# Fitting a nanobody to a charged face of a GntR repressor

How does a binder grip a surface where glutamates, lysines and arginines surround aromatic rings? Charged groups need partners to replace the water they lose, while rings favor close packing. The target posing this problem is a Bacillaceae GntR family regulator, the transcriptional repressor for the pyruvate dehydrogenase complex.

Target sequence: MHSHTVNNNSRAIKRKSLSQIVADELRKRIWTGELTFGERLLEADLSSELDISRSSLREAMQTLEYEGLVVNKARKGTFVYNFTKHDMKEINELRYLIEIPALIKTVSHITDHDIEYLKQLLDDMTRLLEEENWYKLFNLDMTFHLTLVNLCGNSRIIKTYKVIQTQIRTFLSQLEPFYAQNKTMFTQEHSMLLDAFKARDEEAVERLAKAHIKQVAVSLDFLESF

Starting nanobody (VHH): QVQLQESGGGLVQAGGSLRLSCAVSGINGTIRRMYWYRQAPGKQRELVAIININDKTLYADSAKGRFTISRDNTKNTVYLQMDNLKPEDTAVYYCNAVFRGERYWGQGTQVTVSS

Computed backbone of the complex, before any changes:
């Protein structure tokens, strides 16, 4: 069945399914700390609160389980995955091993148009940082890095990065307290990396990307258990 | 609608103490994570302290050892006890809370520490 909109504003916006909307909401609550690591998710309460069917909620939970954000423990229920500081360091190490080679490859493929788009992202990130909108800020940070990884020209690297990106995003949320005290560092790290791409300086890209990802691990070491 | 209201600010001599309060109203439920931020004239707003629903806390380096964040979940209220205040603690102090994935800010309360 073809649906044709007569209306000039009808660029078809692909509507998310109800389970996708629910999954997005639950991710948001995990990433903002409203749902804590290791917390039991009470399906009846969530289904009632969100005004949705149990089947839609289960579908969303399955998506989150596939992404590694929740775990179903037989006869005990469903829990937010209990990410430890050790888990976050392992995830960051995997990011390092995948992202650094990707960014190096991107140097030879990146266009001036791509750089202008990334500059706009960085400007938006700077504004969100000043507004203390950490949820949107970290979402744009992931878009910044994914945009660069997508340009590397290796589809297997890109697919692998996308698989782990939800977990990278999850531990990035734990760095809010660090960056709230170090706003200049956040802006400088991304600006310097973008400048290196603008210069097509492969050696600088490698050095700055390594430093940026290593700084994340250092930042985790300075945060108390939360 | 969710509203945050800070109180307890004022003028105090260096070395003195103040206790800030922030009450959250307009919700049906418990606020799980609450924050104190501050902004000094001409500076960026900075985090001071965080408290989770399980009472775990995290402090900015500038606040450690001098400031204590606490909460009363029955009143959806967060407190900031500030001891041994210094002139550089002079700022507008803002409370902030996340409820159902949304972040809400108070209007702020002025703290002025005279030398």
């Amino acid at each position: 069945m073809h649906s044709h909109t007569v209306n000039n504003n009808s660029r078809a916006i692909k509507r998310k399914s109800l389970s996708q909307i629910v999954a997005d909401e639950l991710r948001k609550r995990i990433w903002t700390g409203e749902l804590t690591f290791g917390e039991r998710l009470l399906e009846a309460d969530l289904s009632s609160e969100l005004d949705i069917s149990r089947s839609s909620l289960r579908e969303a939970m399955q998506t989150l389980e596939y992404e590694g954000l929740v775990v179903n423990k037989a006869r005990k229920g469903t829990f937010v995955y209990n990410f430890t500081k050790h888990d976050m360091k392992e995830i960051n190490e995997l990011r390092y091993l995948i992202e650094i080679p990707a960014l190096i490859k991107t140097v030879s493929h990146i266009t001036d148009h791509d750089i202008e788009y990334l500059k706009q992202l960085l400007d938006d990130m700077t504004r969100l940082l000043e507004e203390e909108n950490w949820y949107k800020l970290f979402n744009l940070d992931m878009t910044f890095h994914l945009t660069l990884v997508n340009l590397c020209g290796n589809s297997r690297i890109i697919k692998t990065y996308k698989v782990i990106q939800t977990q990278i995003r999850t531990f990035l949320s734990q760095l809010e307290p660090f960056y709230a005290q170090n706003k200049t560092m956040f802006t400088q790290e991304h600006s310097m990396l973008l400048d290196a791409f603008k210069a097509r300086d492969e050696e600088a890209v490698e050095r700055l990307a390594k430093a940026h990802i290593k700084q994340v691990a250092v930042s985790l070491d300075f945060l108390e258990s939360f | 609608q969710v509203q945050l209201q800070e109180s307890g600010g004022g003028l105090v001599q260096a070395g003195g103490s103040l206790r800030l309060s922030c009450a959250v109203s307009g919700i049906n439920g418990t606020i799980r994570r609450m924050y104190w931020y501050r902004q000094a004239p001409g500076k960026q707003r900075e985090l001071v302290a965080i408290i989770n629903i399980n009472d775990k806390t995290l402090y900015a380096d500038s606040a450690k050892g001098r400031f204590t964040i606490s909460r009363d979940n029955t009143k959806n209220t967060v407190y900031l006890q500030m001891d041994n205040l210094k002139p550089e603690d002079t700022a507008v102090y803002y409370c902030n809370a996340v409820f159902r994935g949304e972040r809400y800010w108070g209007q702020g309360t002025q703290v002025t520490v005279s030398s």

Numbering is sequential along each chain and follows no antibody scheme. All structures and binding effects here are computed predictions, not laboratory measurements.

## 1. Tyr59 to Trp

Problem: Binder Tyr59, in the CDR2 loop, grazes target Gln181. Would Trp make the binder better?

Solution: Probably not; predicted binding looks unchanged, so Tyr stays. Trp finds no lasting contact, suggesting a peripheral position. Elsewhere, binder Arg33 gains a hydrogen bond to target Thr32's backbone, and binder Leu58 meets target Glu224.

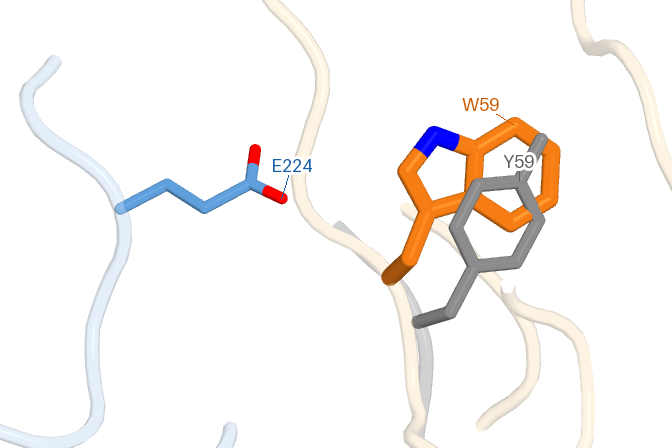
Tyr59 to Trp with target Glu224, showing the old side chain gray, the new one orange and the target blue. In every panel, a dashed line is a polar contact in that particular model; the text goes by what most predictions agree on, which may be fewer bonds.

## 2. Tyr35 to Arg

Problem: Binder Tyr35, in CDR1, brushes target Thr32 and Glu176. Is the Arg variant stronger or weaker than the best design so far?

Solution: Weaker, by prediction. It has no reliable pose; perhaps a long, charged chain fits this spot less well than a ring.

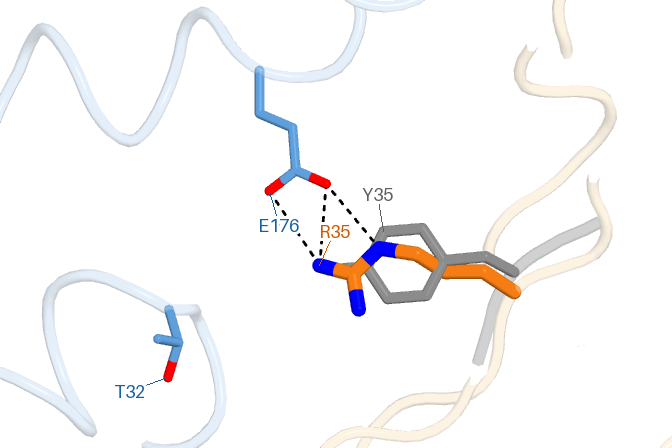
Tyr35 to Arg, with target Thr32 and Glu176.

## 3. Arg103 to Asp

Problem: Binder Arg103, in CDR3, forms a salt bridge with target Glu176. Does Asp help or hurt?

Solution: It hurts predicted binding badly. The pose is uncertain, but Asp cannot keep the bridge and may repel the glutamate.

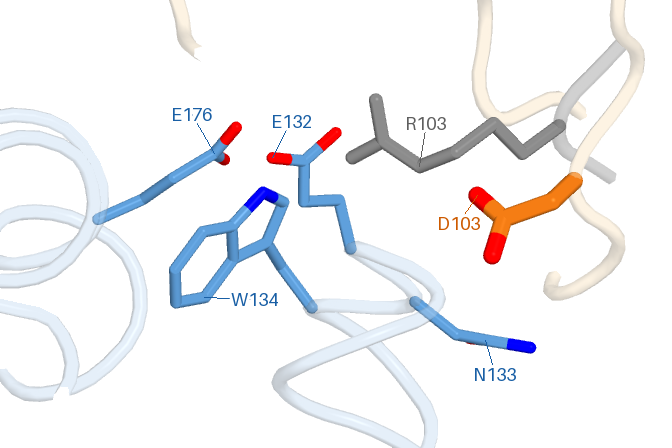
Arg103 to Asp, with target Glu132, Asn133, Trp134 and Glu176.

## 4. Gly101 to Pro

Problem: The backbone of binder Gly101, in CDR3, hydrogen-bonds to target Lys28 and Glu34. Does Pro leave the target bound more firmly?

Solution: No, far less firmly in the prediction. No dependable pose emerges. Proline restricts backbone angles and lacks an amide hydrogen, so it may disrupt those bonds.

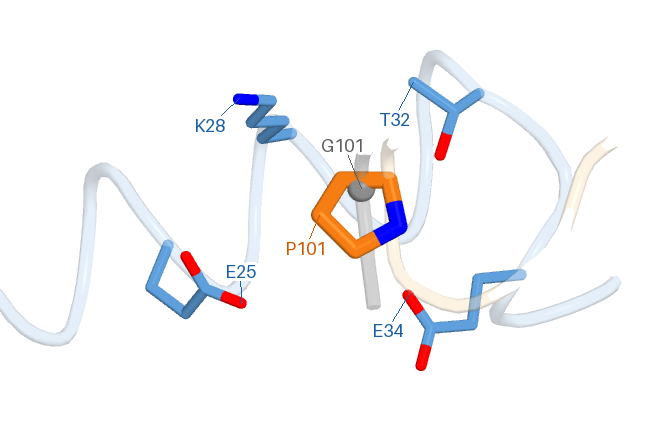
Gly101 to Pro, with target Glu25, Lys28, Thr32 and Glu34.

## 5. Glu102 to Lys

Problem: Binder Glu102, in CDR3, forms a salt bridge with target Lys28. Where does a change to Lys belong: stronger binder, weaker binder or no change?

Solution: Weaker binder, as computed. Its placement is unclear, but an attractive pair probably becomes a repulsive one.

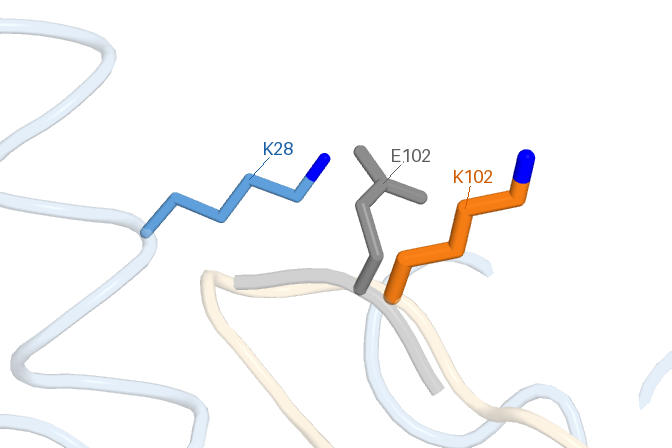
Glu102 to Lys, with target Lys28.

## 6. Phe99 to Tyr

Problem: Binder Phe99, in CDR3, lightly contacts target Glu34. Would Tyr make the binder better?

Solution: Probably, yes; predicted binding improves, and Tyr99 is carried forward. Despite its added hydroxyl, it still only skims Glu34, so the contacts do not explain the gain.

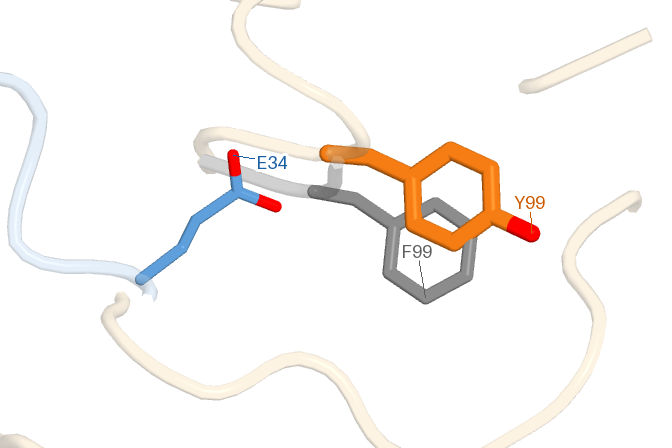
Phe99 to Tyr, with target Glu34.

## 7. Arg33 to Tyr

Problem: Binder Arg33, in CDR1, rests against target Gly33 and Phe226. Is the Tyr variant stronger or weaker than the best design so far?

Solution: Much weaker, by prediction. Its pose is unresolved. A rigid ring may be unable to lie where arginine's flexible chain does.

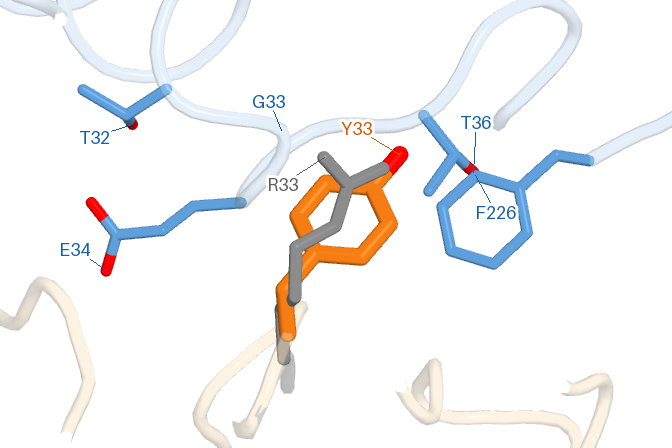
Arg33 to Tyr, laid onto the earlier design's pose, with target Thr32, Gly33, Glu34 and Phe226.

## 8. Arg103 to Lys

Problem: Binder Arg103 now hydrogen-bonds to target Glu132's backbone while pairing with target Glu176. Does Lys help or hurt?

Solution: It hurts greatly in the prediction. No trustworthy pose results. Positive charge alone seems insufficient here; lysine lacks arginine's reach and flat hydrogen-bonding tip.

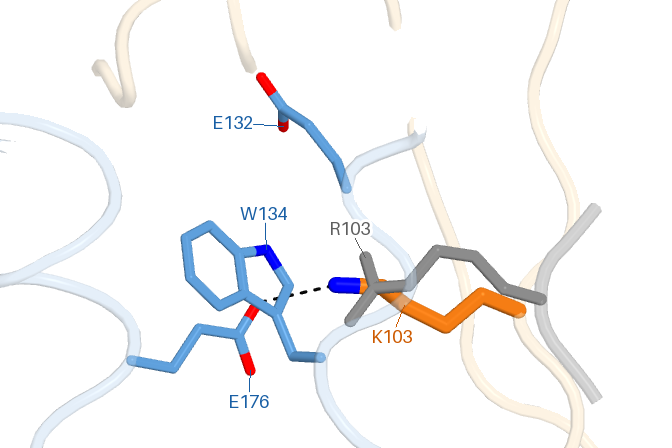
Arg103 to Lys, with target Glu132, Trp134 and Glu176.

## 9. Arg33 to Gln

Problem: Binder Arg33 lies against target Gly33 and Phe226. Does Gln leave the target bound more firmly?

Solution: No, the expected hold is far weaker. The geometry is uncertain, but glutamine, though polar and flexible, may lack the necessary length or charge.

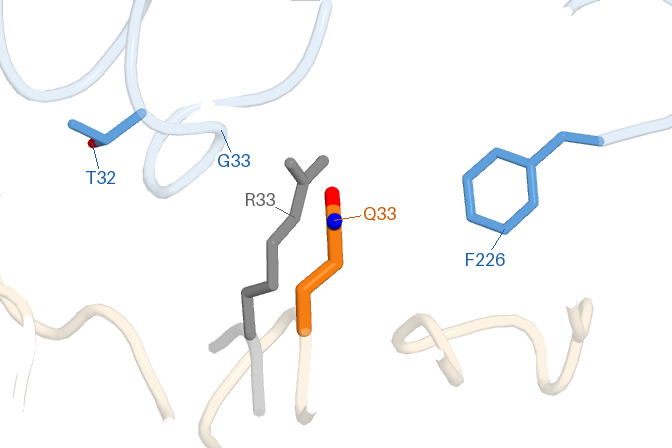
Arg33 to Gln, with target Thr32, Gly33 and Phe226.

## 10. Arg100 to Pro

Problem: Binder Arg100, in CDR3, sits near the target's like-charged Arg29, forms a salt bridge with target Glu49, and bonds through its backbone to target Glu34. Does Pro give a stronger binder, a weaker binder or no change?

Solution: A far weaker binder, as computed. It cannot be placed reliably. Losing the bridge and constraining the backbone probably outweigh any relief from repulsion.

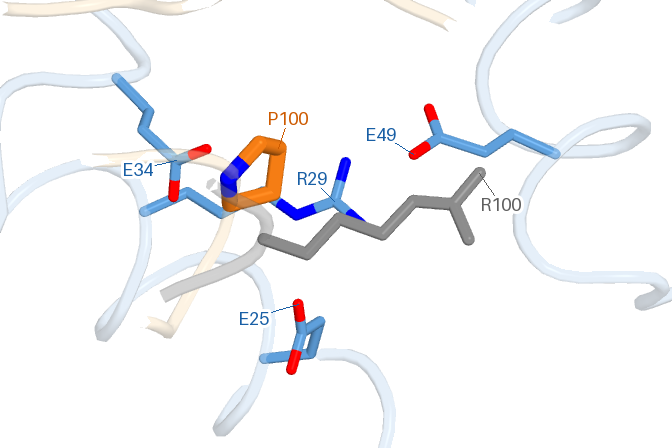
Arg100 to Pro, laid onto the earlier design's pose, with target Glu25, Arg29, Glu34 and Glu49.

## 11. Asn54 to Lys

Problem: Binder Asn54, in CDR2, has no consistent target contact. Would Lys make the binder better?

Solution: Probably, yes; the prediction improves, and Lys54 is kept alongside Tyr99. It just reaches target Thr36 and Phe37. Extra length may help, though such faint contacts explain little.

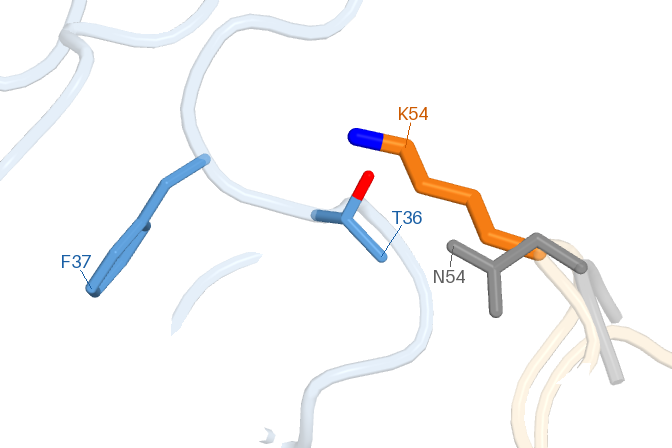
Asn54 to Lys, with target Thr36 and Phe37.

## 12. Lys56 to Leu

Problem: Binder Lys56, in CDR2, grazes target Phe226. Is the Leu variant stronger or weaker than the best design so far?

Solution: Weaker, by prediction. Leucine also only brushes Phe226, so it may sacrifice a well-solvated charge without gaining useful packing.

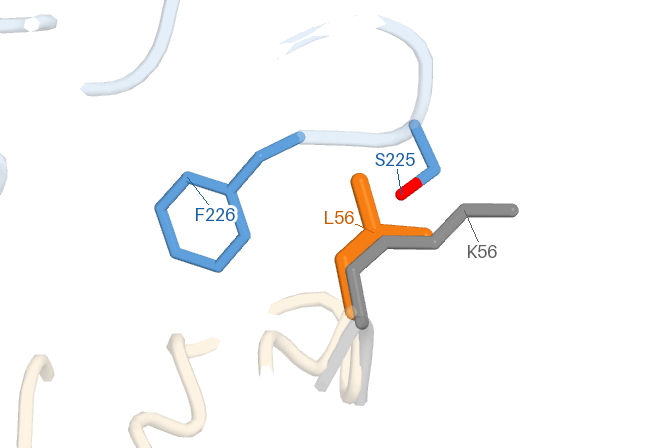
Lys56 to Leu, with target Ser225 and Phe226.

## 13. Arg33 to His

Problem: Binder Arg33 still leans on target Gly33 and Phe226. Does His help or hurt?

Solution: It hurts modelled binding severely, and no clear pose emerges. Together with Tyr and Gln, the shorter, mostly neutral histidine suggests that this position needs arginine's combination of reach and charge.

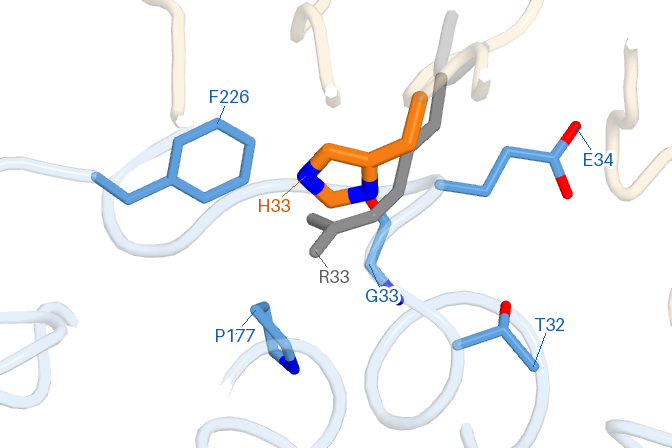
Arg33 to His, laid onto the earlier design's pose, with target Gly33, Glu34, Pro177 and Phe226.

## 14. Gly101 to Asn

Problem: Binder Gly101 retains its backbone hydrogen bond to target Glu34. Does Asn leave the target bound more firmly?

Solution: No, far less firmly, as computed. The pose is doubtful. Since Pro also fares badly, the loop may need glycine's small size or backbone freedom.

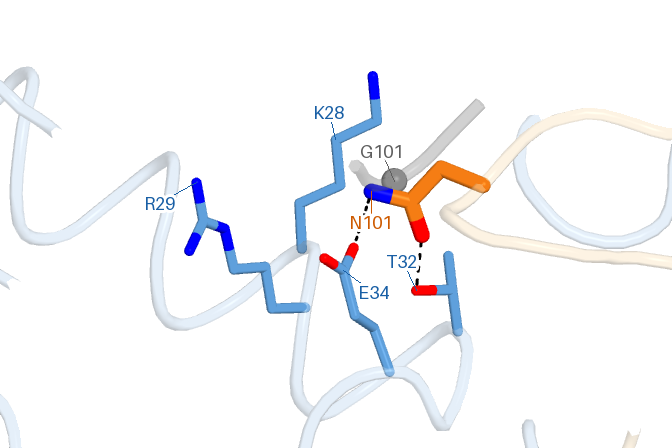
Gly101 to Asn, with target Lys28, Arg29, Thr32 and Glu34.

## 15. Arg103 to Tyr

Problem: Binder Arg103 bonds to the target at Glu132's backbone and Glu176's carboxylate. Where does Tyr belong: stronger binder, weaker binder or no change?

Solution: A far stronger binder in the prediction, so Tyr103 is carried forward. It nestles against target Asn133, Trp134 and Tyr135 and hydrogen-bonds to Tyr135's backbone. Binder Arg33 takes over the salt bridge with target Glu176, and binder Val98 meets target Thr32, while binder Leu58 loses its packing against target Phe222. The gain plausibly comes from anchoring a ring while Glu176 still has a partner.

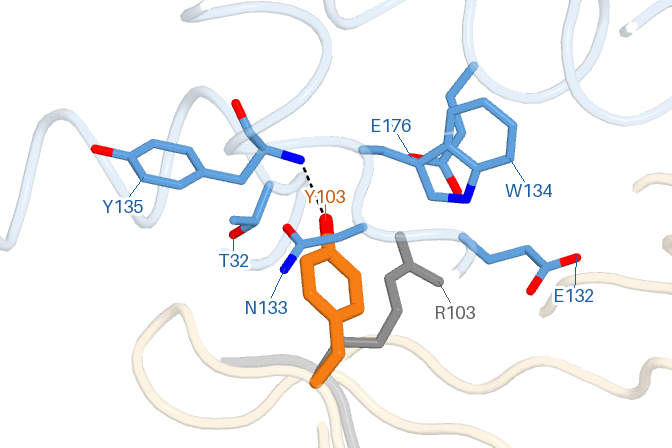
Arg103 to Tyr, with target Glu132, Asn133, Trp134, Tyr135 and Glu176.

## 16. Tyr103 to Phe

Problem: Binder Tyr103 contacts target Asn133, Trp134 and Tyr135, bonding to Tyr135's backbone. Would Phe make the binder better?

Solution: Probably not; predicted binding looks worse, so Tyr stays. Phe loses those contacts and settles against target Thr32. Only the hydroxyl differs, suggesting that its hydrogen bond holds the ring in place.

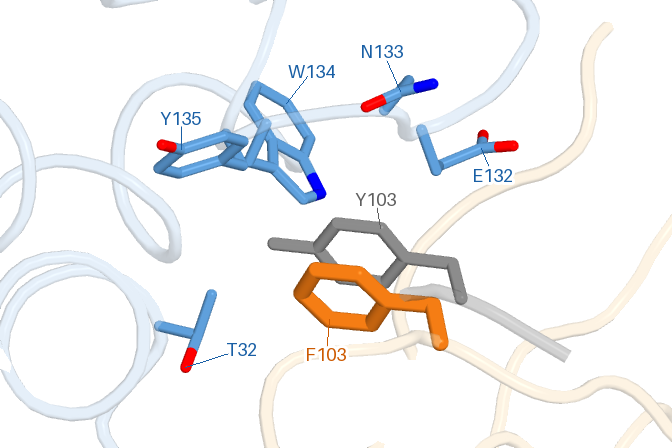
Tyr103 to Phe, with target Thr32, Asn133, Trp134 and Tyr135.

## What this target wants

The best design overall combines Phe99 to Tyr, Asn54 to Lys and Arg103 to Tyr. It is predicted to bind far better than the start, with a confidently modelled interface.

Final sequence: QVQLQESGGGLVQAGGSLRLSCAVSGINGTIRRMYWYRQAPGKQRELVAIINIKDKTLYADSAKGRFTISRDNTKNTVYLQMDNLKPEDTAVYYCNAVYRGEYYWGQGTQVTVSS

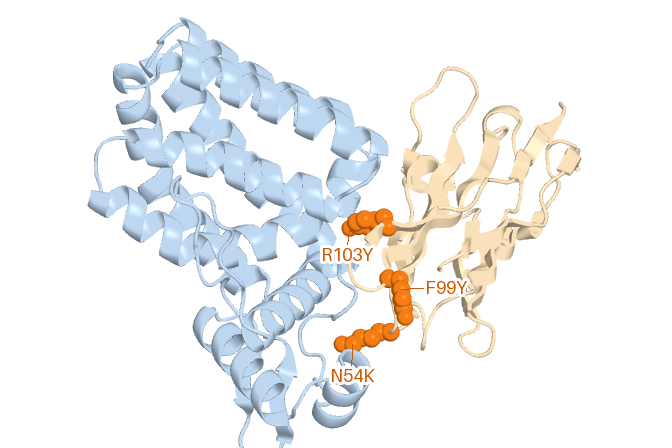
The whole final complex, with the target pale blue, the binder pale orange and the changed side chains as orange spheres.

In the binder's CDR3, the predictions favor a hydroxyl-bearing ring at 103, Tyr over Phe at 99, and glycine at 101. They also favor complementary charges: Arg100 for target Glu49 and Glu102 for target Lys28.

In the other loops, they favor Arg33 and Tyr35, which both engage target Glu176 in the final model, and lysines at 54 and 56, with Lys54 now hydrogen-bonding to target Thr36.

Untested binder positions also carry the modelled interface. Arg32 pairs with target Glu39, Tyr37 hydrogen-bonds to target Trp134, and Arg45 and Trp105 meet target Glu132. Nonpolar Leu47, Ile50 and Leu58 together cover target Pro177 and Phe226.

The predictions argue against proline at binder positions 100 and 101, reversing the charge at 102, and replacing Arg33. They also caution against assuming that similar side chains are interchangeable: at 103, Lys does not stand in for Arg, nor Phe for Tyr.